# Side-chain replacements in an antibody Fv designed against translation initiation factor 2 subunit beta

## The target and its site

The target was the beta subunit of translation initiation factor 2 from Thermoprotei, a group of archaea.

Target sequence: MSSEKEYVEMLDRLYSKLPEKGRKEGTQSLPNMIILNIGNTTIIRNFAEYCDRIRREDKICMKYLLKELAAPGNVDDKGELVIQGKFSSQVINTLMERFLKAYVECSTCKSLDTILKKEKKSWYIVCLACGAQTPVKPL

The site consisted mostly of loops, with smaller contributions from helix and strand. The binder was an antibody Fv comprising heavy-chain (HC) and light-chain (LC) variable domains.

Starting design: VH: QVQLKESGPGLVAPSQSLSITCTVSGFSLTSYVVHWVRQPPGKGLEWLGVILIKGNTAYNSALMSRLSINRDNSKSQVFLKLNSLQTDDTAIYYCARGGKNDPALLAYWGQGTLVTVSA VL: DIQMTQSPASLSASVGETVTITCRASENIYKNLAWYQHKQGKSPQLLVYNADNLAEGVPSRFSGSGSGTQFSLKINSLQPEDFGSYYCQHTFEYPVTFGGGTKLEIK

Co-folded model of the target and the binder:
Amino acid sequence: MSSEKEYVEMLDRLYSKLPEKGRKEGTQSLPNMIILNIGNTTIIRNFAEYCDRIRREDKICMKYLLKELAAPGNVDDKGELVIQGKFSSQVINTLMERFLKAYVECSTCKSLDTILKKEKKSWYIVCLACGAQTPVKPL
Amino acid sequence: QVQLKESGPGLVAPSQSLSITCTVSGFSLTSYVVHWVRQPPGKGLEWLGVILIKGNTAYNSALMSRLSINRDNSKSQVFLKLNSLQTDDTAIYYCARGGKNDPALLAYWGQGTLVTVSA
Amino acid sequence: DIQMTQSPASLSASVGETVTITCRASENIYKNLAWYQHKQGKSPQLLVYNADNLAEGVPSRFSGSGSGTQFSLKINSLQPEDFGSYYCQHTFEYPVTFGGGTKLEIK
């Protein structure tokens, strides 16, 4: 019973966005990406949902990931990202963590609750917790 | 335990200004955003604005010329000021705390305070 | 600003019936939508966050669904304590906005 709490806390390191203990908060951390290798393809089954949780178009998330993998891919009509090539879940998770840090996380307060604004040639993120506006390089 | 409580004037004359205080406990104003919402009689909920963890604000676009939100972190108080009152500013006024991982979510609400704008 | 269109404006139903309230956003808000219940004489109460997650303590007869611009709140097997008003609210960006509300009357 007490080791169950330690186990849950260990899982929290994987889901850094888990809601506080408070039944009215309602906010939960990002889901784990469901990554499958089938033949010479890599599929992220819940890709569109993951992008929705961070307030980003799946096309933007995909563009970053595919560029870093140097691989072609597309999001299908079920919201799954299909990538040509066999990539480990460790590689995919590492690149998406880099995407979060570069394009989602507020550098001032570390909240993931941000929106992306595109003003012609300039991109920046706006934090809903602290209001910071941070320029980012357009994809 | 998270609590918010609004304290306002009750009755105010038109053209005057409204000031309402939200006193909070169980959290720090430097860690959570605080929103203001009102409900006119017989109408729906209307969002007024928010004060963010660094003290900057965002407002309802239709009211922003008349509205200001300030705070005193040491007293755990958030203040709403609405200028140039009209009778249709009569409403129950609420303050609400944002969620930890969703600042725009209105997770905890105060009891509300009725403000009547009448000559 | 993002507009929230909520329907119906009022709804009458009997105990034990199932009802659905809908909410449409003028722009893509992904899953950033909350539902609140507001009973006369009380403060609003969070029911659903992120479109389909029940807030703690909310009965399982409530459920939310949707993404993008179309969202629904479903109440199965209505109980007498479910009467009151319901509001959707987007949580995507500031300014946030509420739907016009739905007054649920139990017959």

Residues are numbered sequentially along each chain, not by an antibody convention. On the target, the site spanned a polar loop from Glu20 to Thr27, a charged patch of Asp52, Arg55, Arg56 and Glu57, and a region including Asp113, Ile115, Lys117 and Leu128 to Cys130.

Each trial modified the baseline, meaning the best design up to that point. All structures and changes in binding were computed rather than measured.

## HC CDR3, LC CDR3 and LC CDR1

Trial 1 combined HC P103I+A107K. Pro103 had rested against the target's Asp113, Leu128 and Ala129, while Ala107 had grazed its Glu25. Introducing the pair left predicted affinity essentially unchanged, and the baseline was kept. Ile103 retained proline's contacts, and both it and HC Asp102 gained backbone hydrogen bonds to target Asp113. Lys107 found no stable partner, and LC Glu93 lost contact with target Ile115. Gains and losses may have cancelled, but the two replacements were not tested separately.

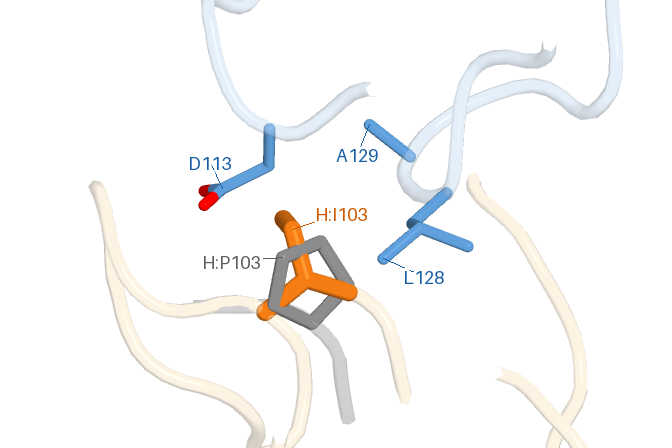
HC P103I is shown with target Asp113, Leu128 and Ala129, with the old side chain in gray, the new one in orange and target residues in blue. Throughout, dashed lines are the polar contacts of just the one model drawn; the text counts only contacts that most of the models share.

Trial 2 tested LC Y94F, at a tyrosine that lay against target Leu128 and hydrogen-bonded to its backbone. Under this replacement, predicted affinity fell sharply. The variant could not be placed reliably on the target. Because phenylalanine differs from tyrosine only in lacking the hydroxyl, loss of that hydrogen bond was the likely cause.

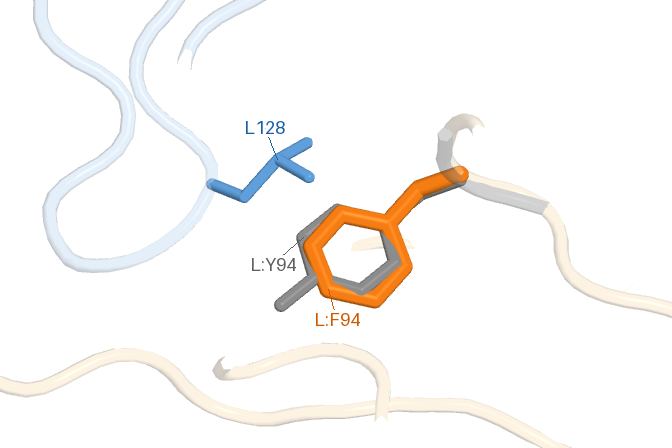
LC Y94F is overlaid on the baseline pose beside target Leu128.

Trial 3 made LC Y30E, where the tyrosine had lain across the target's Asp52, Arg55, Arg56 and Glu57. Modelled binding was far worse, and no dependable arrangement of the complex emerged. Although glutamate can pair with arginine, it offers less nonpolar surface than tyrosine and may have been repelled by the acidic residues of this patch.

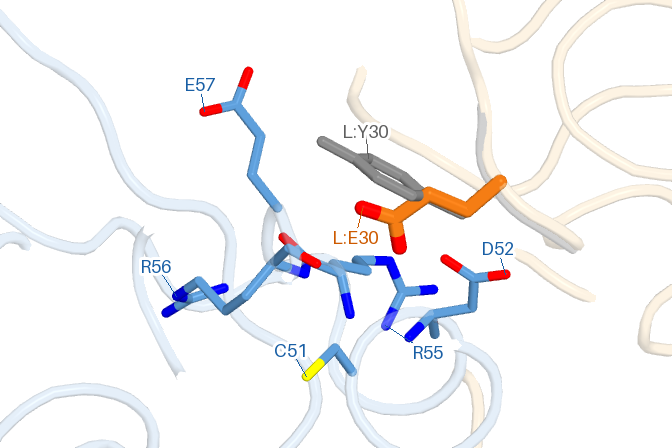
LC Y30E is overlaid on the baseline pose among target Asp52, Arg55, Arg56 and Glu57.

Trial 4 returned, with LC Y94P, to the tyrosine bonded to the backbone of target Leu128. Introducing proline greatly decreased computed affinity. The new residue made only marginal contact with Leu128. Proline lacks both the reach and the hydroxyl of tyrosine, so the result was consistent with a need for the hydrogen bond, although proline may also have distorted the loop.

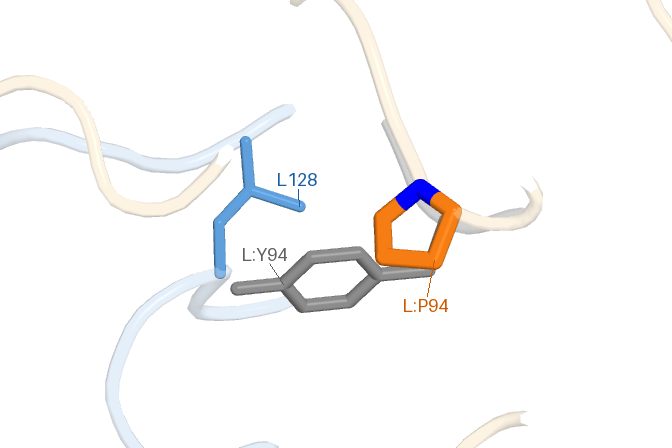
LC Y94P is shown beside target Leu128.

## The CDR2 loops and other contacts around the site

Trial 5 examined LC N50T in CDR2, where the asparagine had only brushed target Gln28. Predicted affinity held roughly steady, and the replacement was not retained. Thr50 met target Arg53 as the binder shifted position, apparently exchanging one minor contact for another.

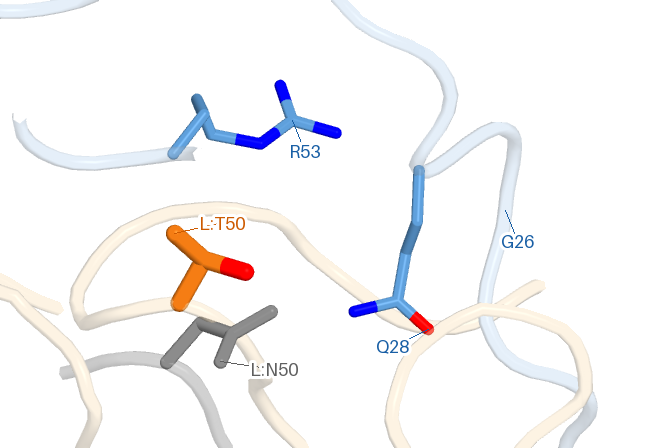
LC N50T is shown with target Gly26, Gln28 and Arg53.

Trial 6 tested HC Y108F, at a CDR3 tyrosine that leaned on target Glu25. Modelled binding was largely unaffected, so the baseline stood. Phenylalanine preserved the contact, suggesting that this hydroxyl, unlike that of LC Tyr94, contributed little.

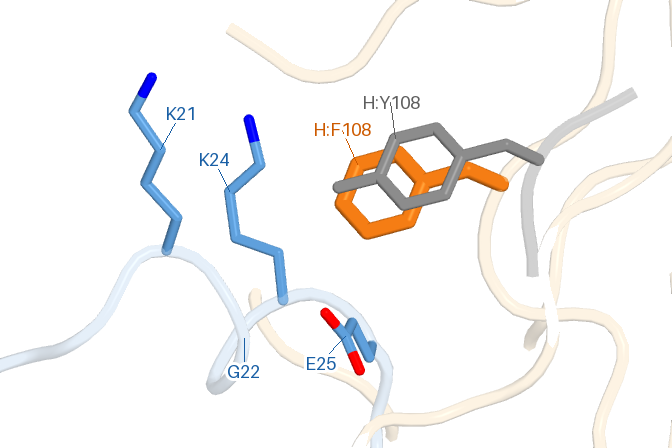
HC Y108F is shown with target Lys21, Gly22, Lys24 and Glu25.

Trial 7, LC Y30G, removed the ring that covered the target's Asp52 and Arg55 to Glu57. Introducing glycine decreased predicted affinity by a wide margin, and the binding geometry became uncertain. Glycine brings no charge, so repulsion could not account for this loss. Missing side-chain packing was a plausible cause shared with LC Y30E, perhaps compounded here by a more flexible loop.

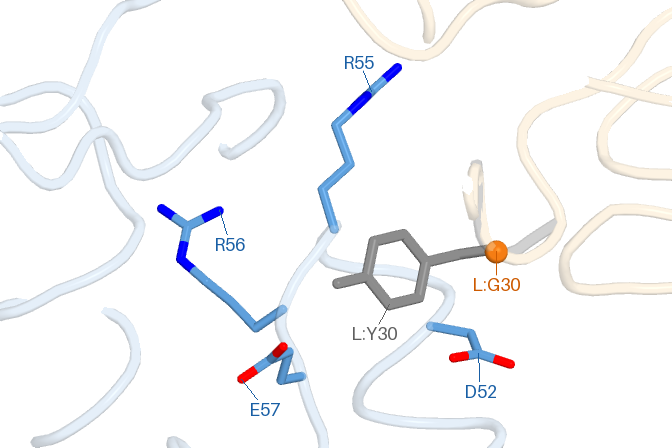
LC Y30G is overlaid on the baseline pose with target Asp52, Arg55, Arg56 and Glu57.

Trial 8 altered the adjacent residue with LC K31N. The lysine had made only a glancing contact with target Asp52. Under this replacement, computed affinity dropped steeply, and the complex could not be modelled with confidence. So slight a contact did not explain the size of the loss, although longer-range attraction between lysine and aspartate may have mattered.

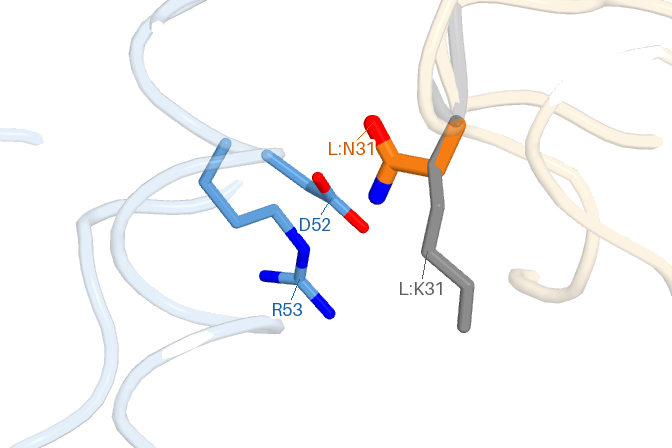
LC K31N is overlaid on the baseline pose near target Asp52 and Arg53.

Trial 9 made HC K54I in CDR2, where the lysine had lain against target Cys130. Predicted binding was much worse, with no trustworthy placement of the binder. The neighboring HC Ile53 and Asn56 had hydrogen-bonded to the target backbone at Ala129 and Cys130, respectively. A beta-branched residue may have disturbed that arrangement, or the lost charge may have been responsible.

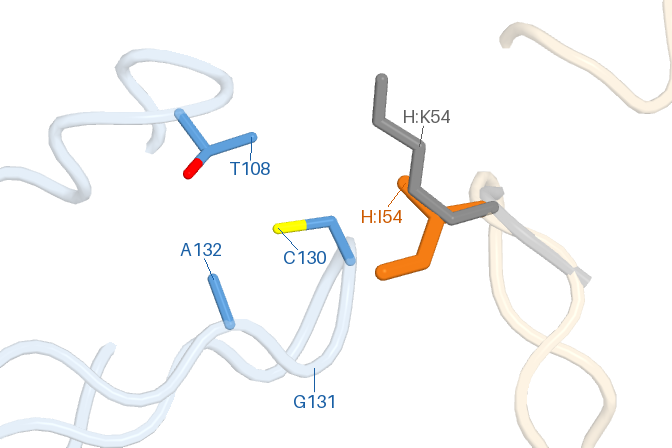
HC K54I is overlaid on the baseline pose with target Thr108, Cys130, Gly131 and Ala132.

Trial 10 combined LC Y30R+Y94F, replacing both the tyrosine on the target's charged patch and the one bonded to its Leu128. Introducing the pair strongly decreased expected affinity and left the interface unresolved. Because Y94F alone had caused a large predicted loss, this trial could not establish whether arginine was tolerated at LC position 30. The starting design remained the baseline.

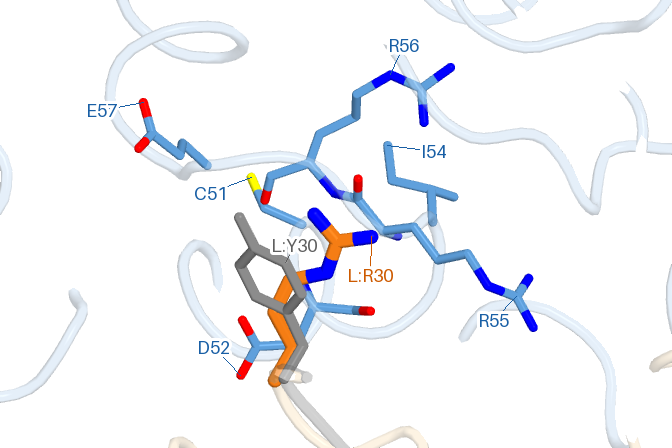
LC Y30R is overlaid on the baseline pose with target residues including Asp52, Arg55, Arg56 and Glu57.

## HC CDR3 and the charged patch opposite LC CDR1

Trial 11 tested HC P103A, at the proline that contacted the target's Asp113, Leu128 and Ala129. Predicted affinity went up, and the variant became the baseline. Ala103 stayed against Leu128 and formed a backbone hydrogen bond to Asp113, while HC Lys100 gained contact with target Glu25. Proline has no backbone amide hydrogen, so replacing it probably supplied a donor for the aspartate. Isoleucine had formed such a bond in trial 1 without a net benefit, which could reflect either its bulk or the accompanying A107K.

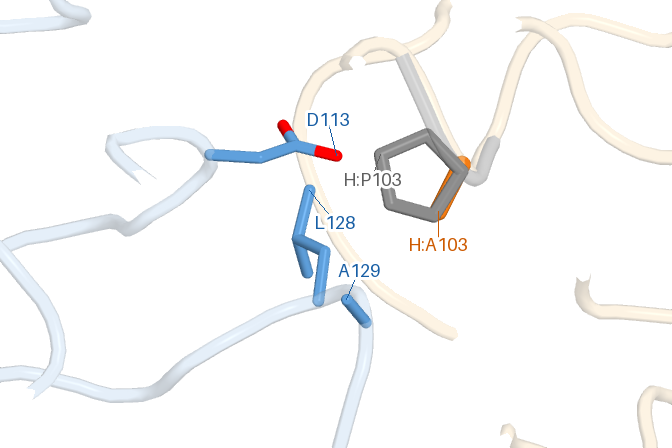
HC P103A is shown with target Asp113, Leu128 and Ala129.

Trial 12 added LC Y30L. In the new baseline, the tyrosine covered the target's Asp52, Arg55, Arg56 and Glu57 and also hydrogen-bonded to the Glu57 backbone. Under this replacement, modelled binding was better, and leucine was carried forward with HC P103A.

Leu30 made a narrower contact, confined to target Arg56 and Glu57, while LC Lys31 gained a salt bridge to target Asp52. Elsewhere, HC Ile53 reached target Cys109 and the HC Asp102 backbone bonded to target Asp113, although LC Phe92 lost its packing against target Arg55. Leucine plausibly kept the nonpolar surface that glutamate and glycine lacked, while leaving the neighboring lysine more room than tyrosine had.

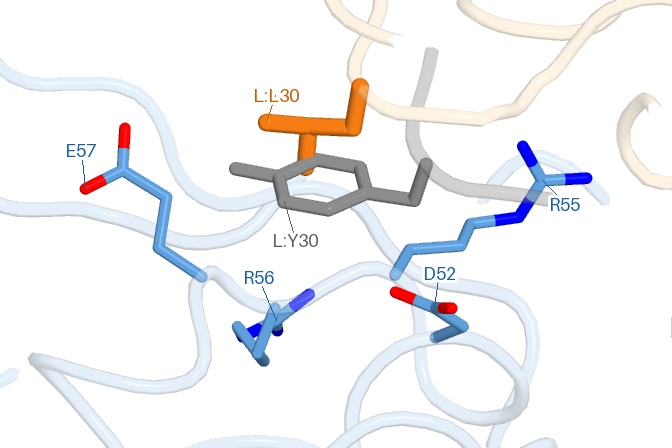
LC Y30L is shown with target Asp52, Arg55, Arg56 and Glu57.

Trial 13 made HC Y108D, at the ring lying against target Glu25. Introducing aspartate left computed affinity about the same, and it was not adopted. Asp108 had no persistent contact with the target, and HC Ala107 also lost its contact with Glu25, whereas HC Leu52 gained one with target Ala129. Together with Y108F, this suggested that little depended on the side chain at this position.

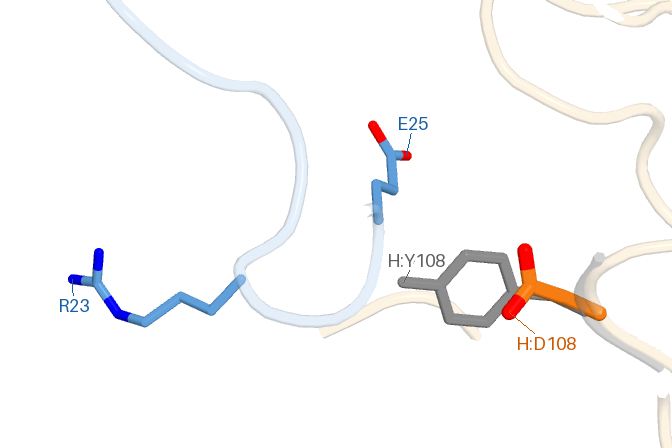
HC Y108D is shown with target Arg23 and Glu25.

Trial 14 examined HC K100V, at a lysine that only skimmed target Glu25 and Thr27 in this baseline. Predicted affinity stayed approximately level, and the lysine was kept. Valine made similarly faint contacts with target Glu25 to Thr27. The binder shifted, losing the salt bridges from HC Arg97 to target Glu25 and from LC Lys31 to target Asp52. The contacts did not explain why these losses cost so little, which cautioned against crediting the Lys31 bridge alone for the result of trial 12.

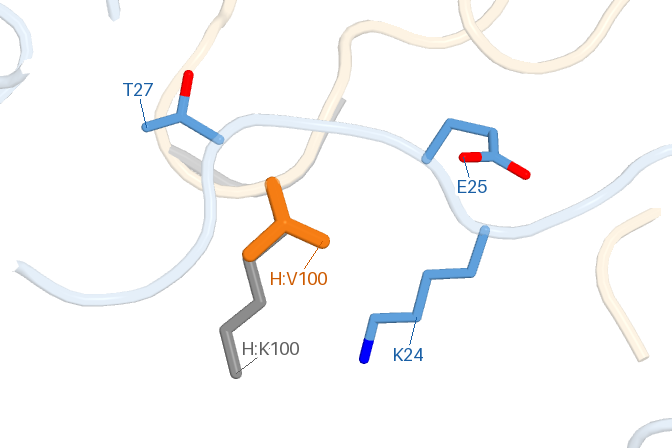
HC K100V is shown near target Lys24, Glu25 and Thr27, with the previous binder superposed on the new pose.

## The CDR3 loops of both chains

Trial 15 combined LC F92Y+E93G. Phe92 had rested on target Ile115, and Glu93 had formed a salt bridge with target Lys117. Under the pair, predicted binding was better, and both replacements entered the baseline.

Tyr92 preserved the Ile115 contact and added a hydrogen bond to the backbone of target Leu116. Gly93 gave up the salt bridge and only grazed target Ile115 and Leu128. Farther away, LC Glu56 gained contact with target Arg23, and HC Ile53 parted from target Cys109. The new hydroxyl may have anchored the loop to the target strand, and glycine may have eased the required conformation, but neither replacement was tested alone.

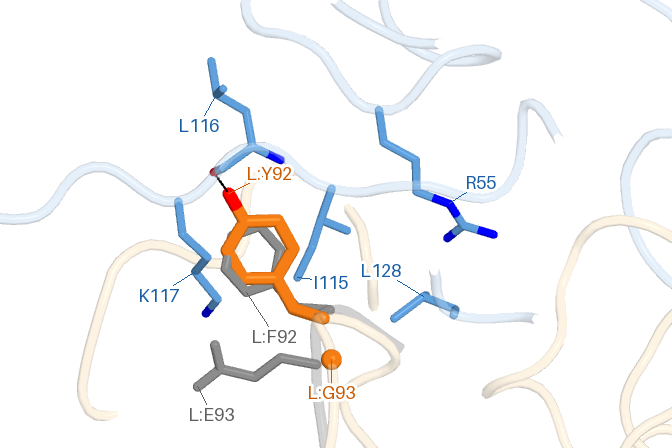
LC F92Y+E93G is shown with target Arg55, Ile115, Leu116, Lys117 and Leu128.

Trial 16 tested LC T91E, where the threonine by then had only slight contact with target Arg55 and Leu128. Introducing glutamate left expected affinity nearly unchanged, and the baseline was retained. Glu91 hydrogen-bonded to Arg55 through its backbone, while LC Glu56 lost its contact with target Arg23. The added carboxylate formed no salt bridge, which may explain the absence of a gain.

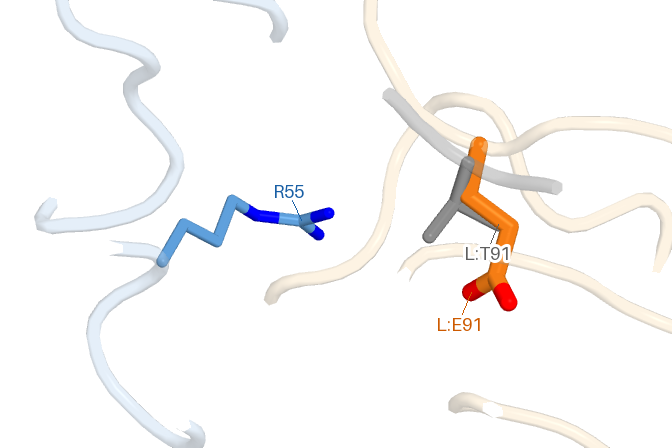
LC T91E is shown beside target Arg55.

Trial 17 made HC G99L, at a glycine that scarcely reached target Glu25. Computed affinity held about steady, and the replacement was not kept. Leucine sat only loosely against target Lys24, Glu25 and Gly26. The binder moved, separating HC Ala107 from target Glu25 and LC Leu30 from target Glu57. This polar loop apparently offered no pocket for the added hydrophobic bulk.

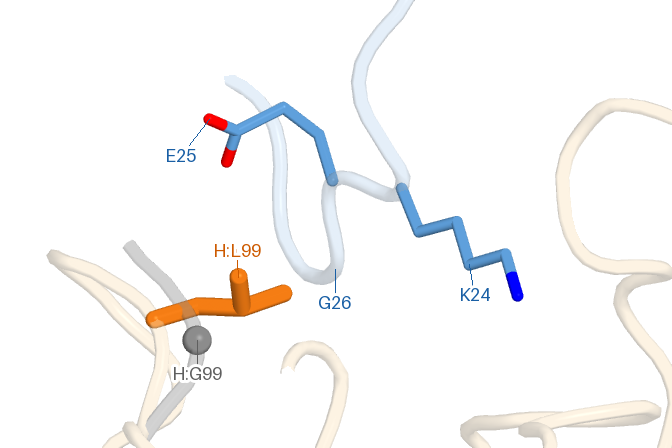
HC G99L is shown near target Lys24, Glu25 and Gly26, with the previous binder superposed on the new pose.

## The whole interface

The best design came from trial 15 and carried HC P103A with LC Y30L+F92Y+E93G. Its predicted binding was far better than that of the starting design, and its interface was modelled with confidence.

Final design: VH: QVQLKESGPGLVAPSQSLSITCTVSGFSLTSYVVHWVRQPPGKGLEWLGVILIKGNTAYNSALMSRLSINRDNSKSQVFLKLNSLQTDDTAIYYCARGGKNDAALLAYWGQGTLVTVSA VL: DIQMTQSPASLSASVGETVTITCRASENILKNLAWYQHKQGKSPQLLVYNADNLAEGVPSRFSGSGSGTQFSLKINSLQPEDFGSYYCQHTYGYPVTFGGGTKLEIK

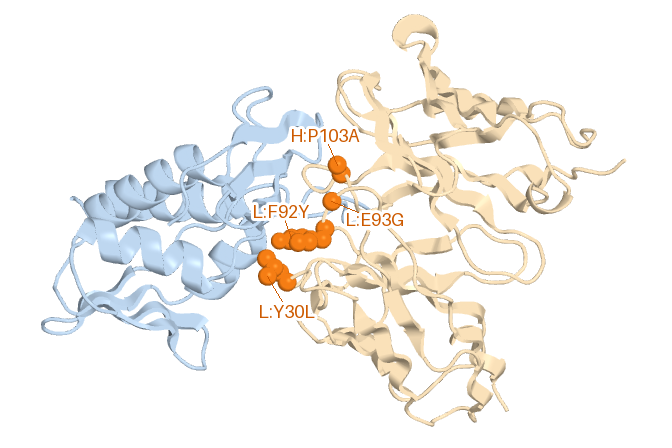
The final complex is shown with the target in pale blue, the binder in pale orange and the side chains that differ from the start as orange spheres.

Overall, the predictions favored a binder that combined close packing with hydrogen bonds to the target's exposed backbone. LC Tyr94 did so at target Leu128, as did LC Tyr92, accompanied by Gly93, at target Ile115 and Leu116, while HC CDR2 engaged target Ala129 and Cys130. At HC position 103, they favored a small residue with a backbone amide free to reach target Asp113. Opposite the charged patch, they favored a medium-sized nonpolar side chain at LC position 30, next to a lysine at 31.

The predictions argued against removing the hydroxyl of LC Tyr94, placing glutamate or glycine at LC position 30, or exchanging LC Lys31 or HC Lys54 for the neutral residues tried. HC positions 99, 100 and 108, facing the loop around target Glu25, tolerated varied side chains, but added hydrophobicity there brought no predicted benefit.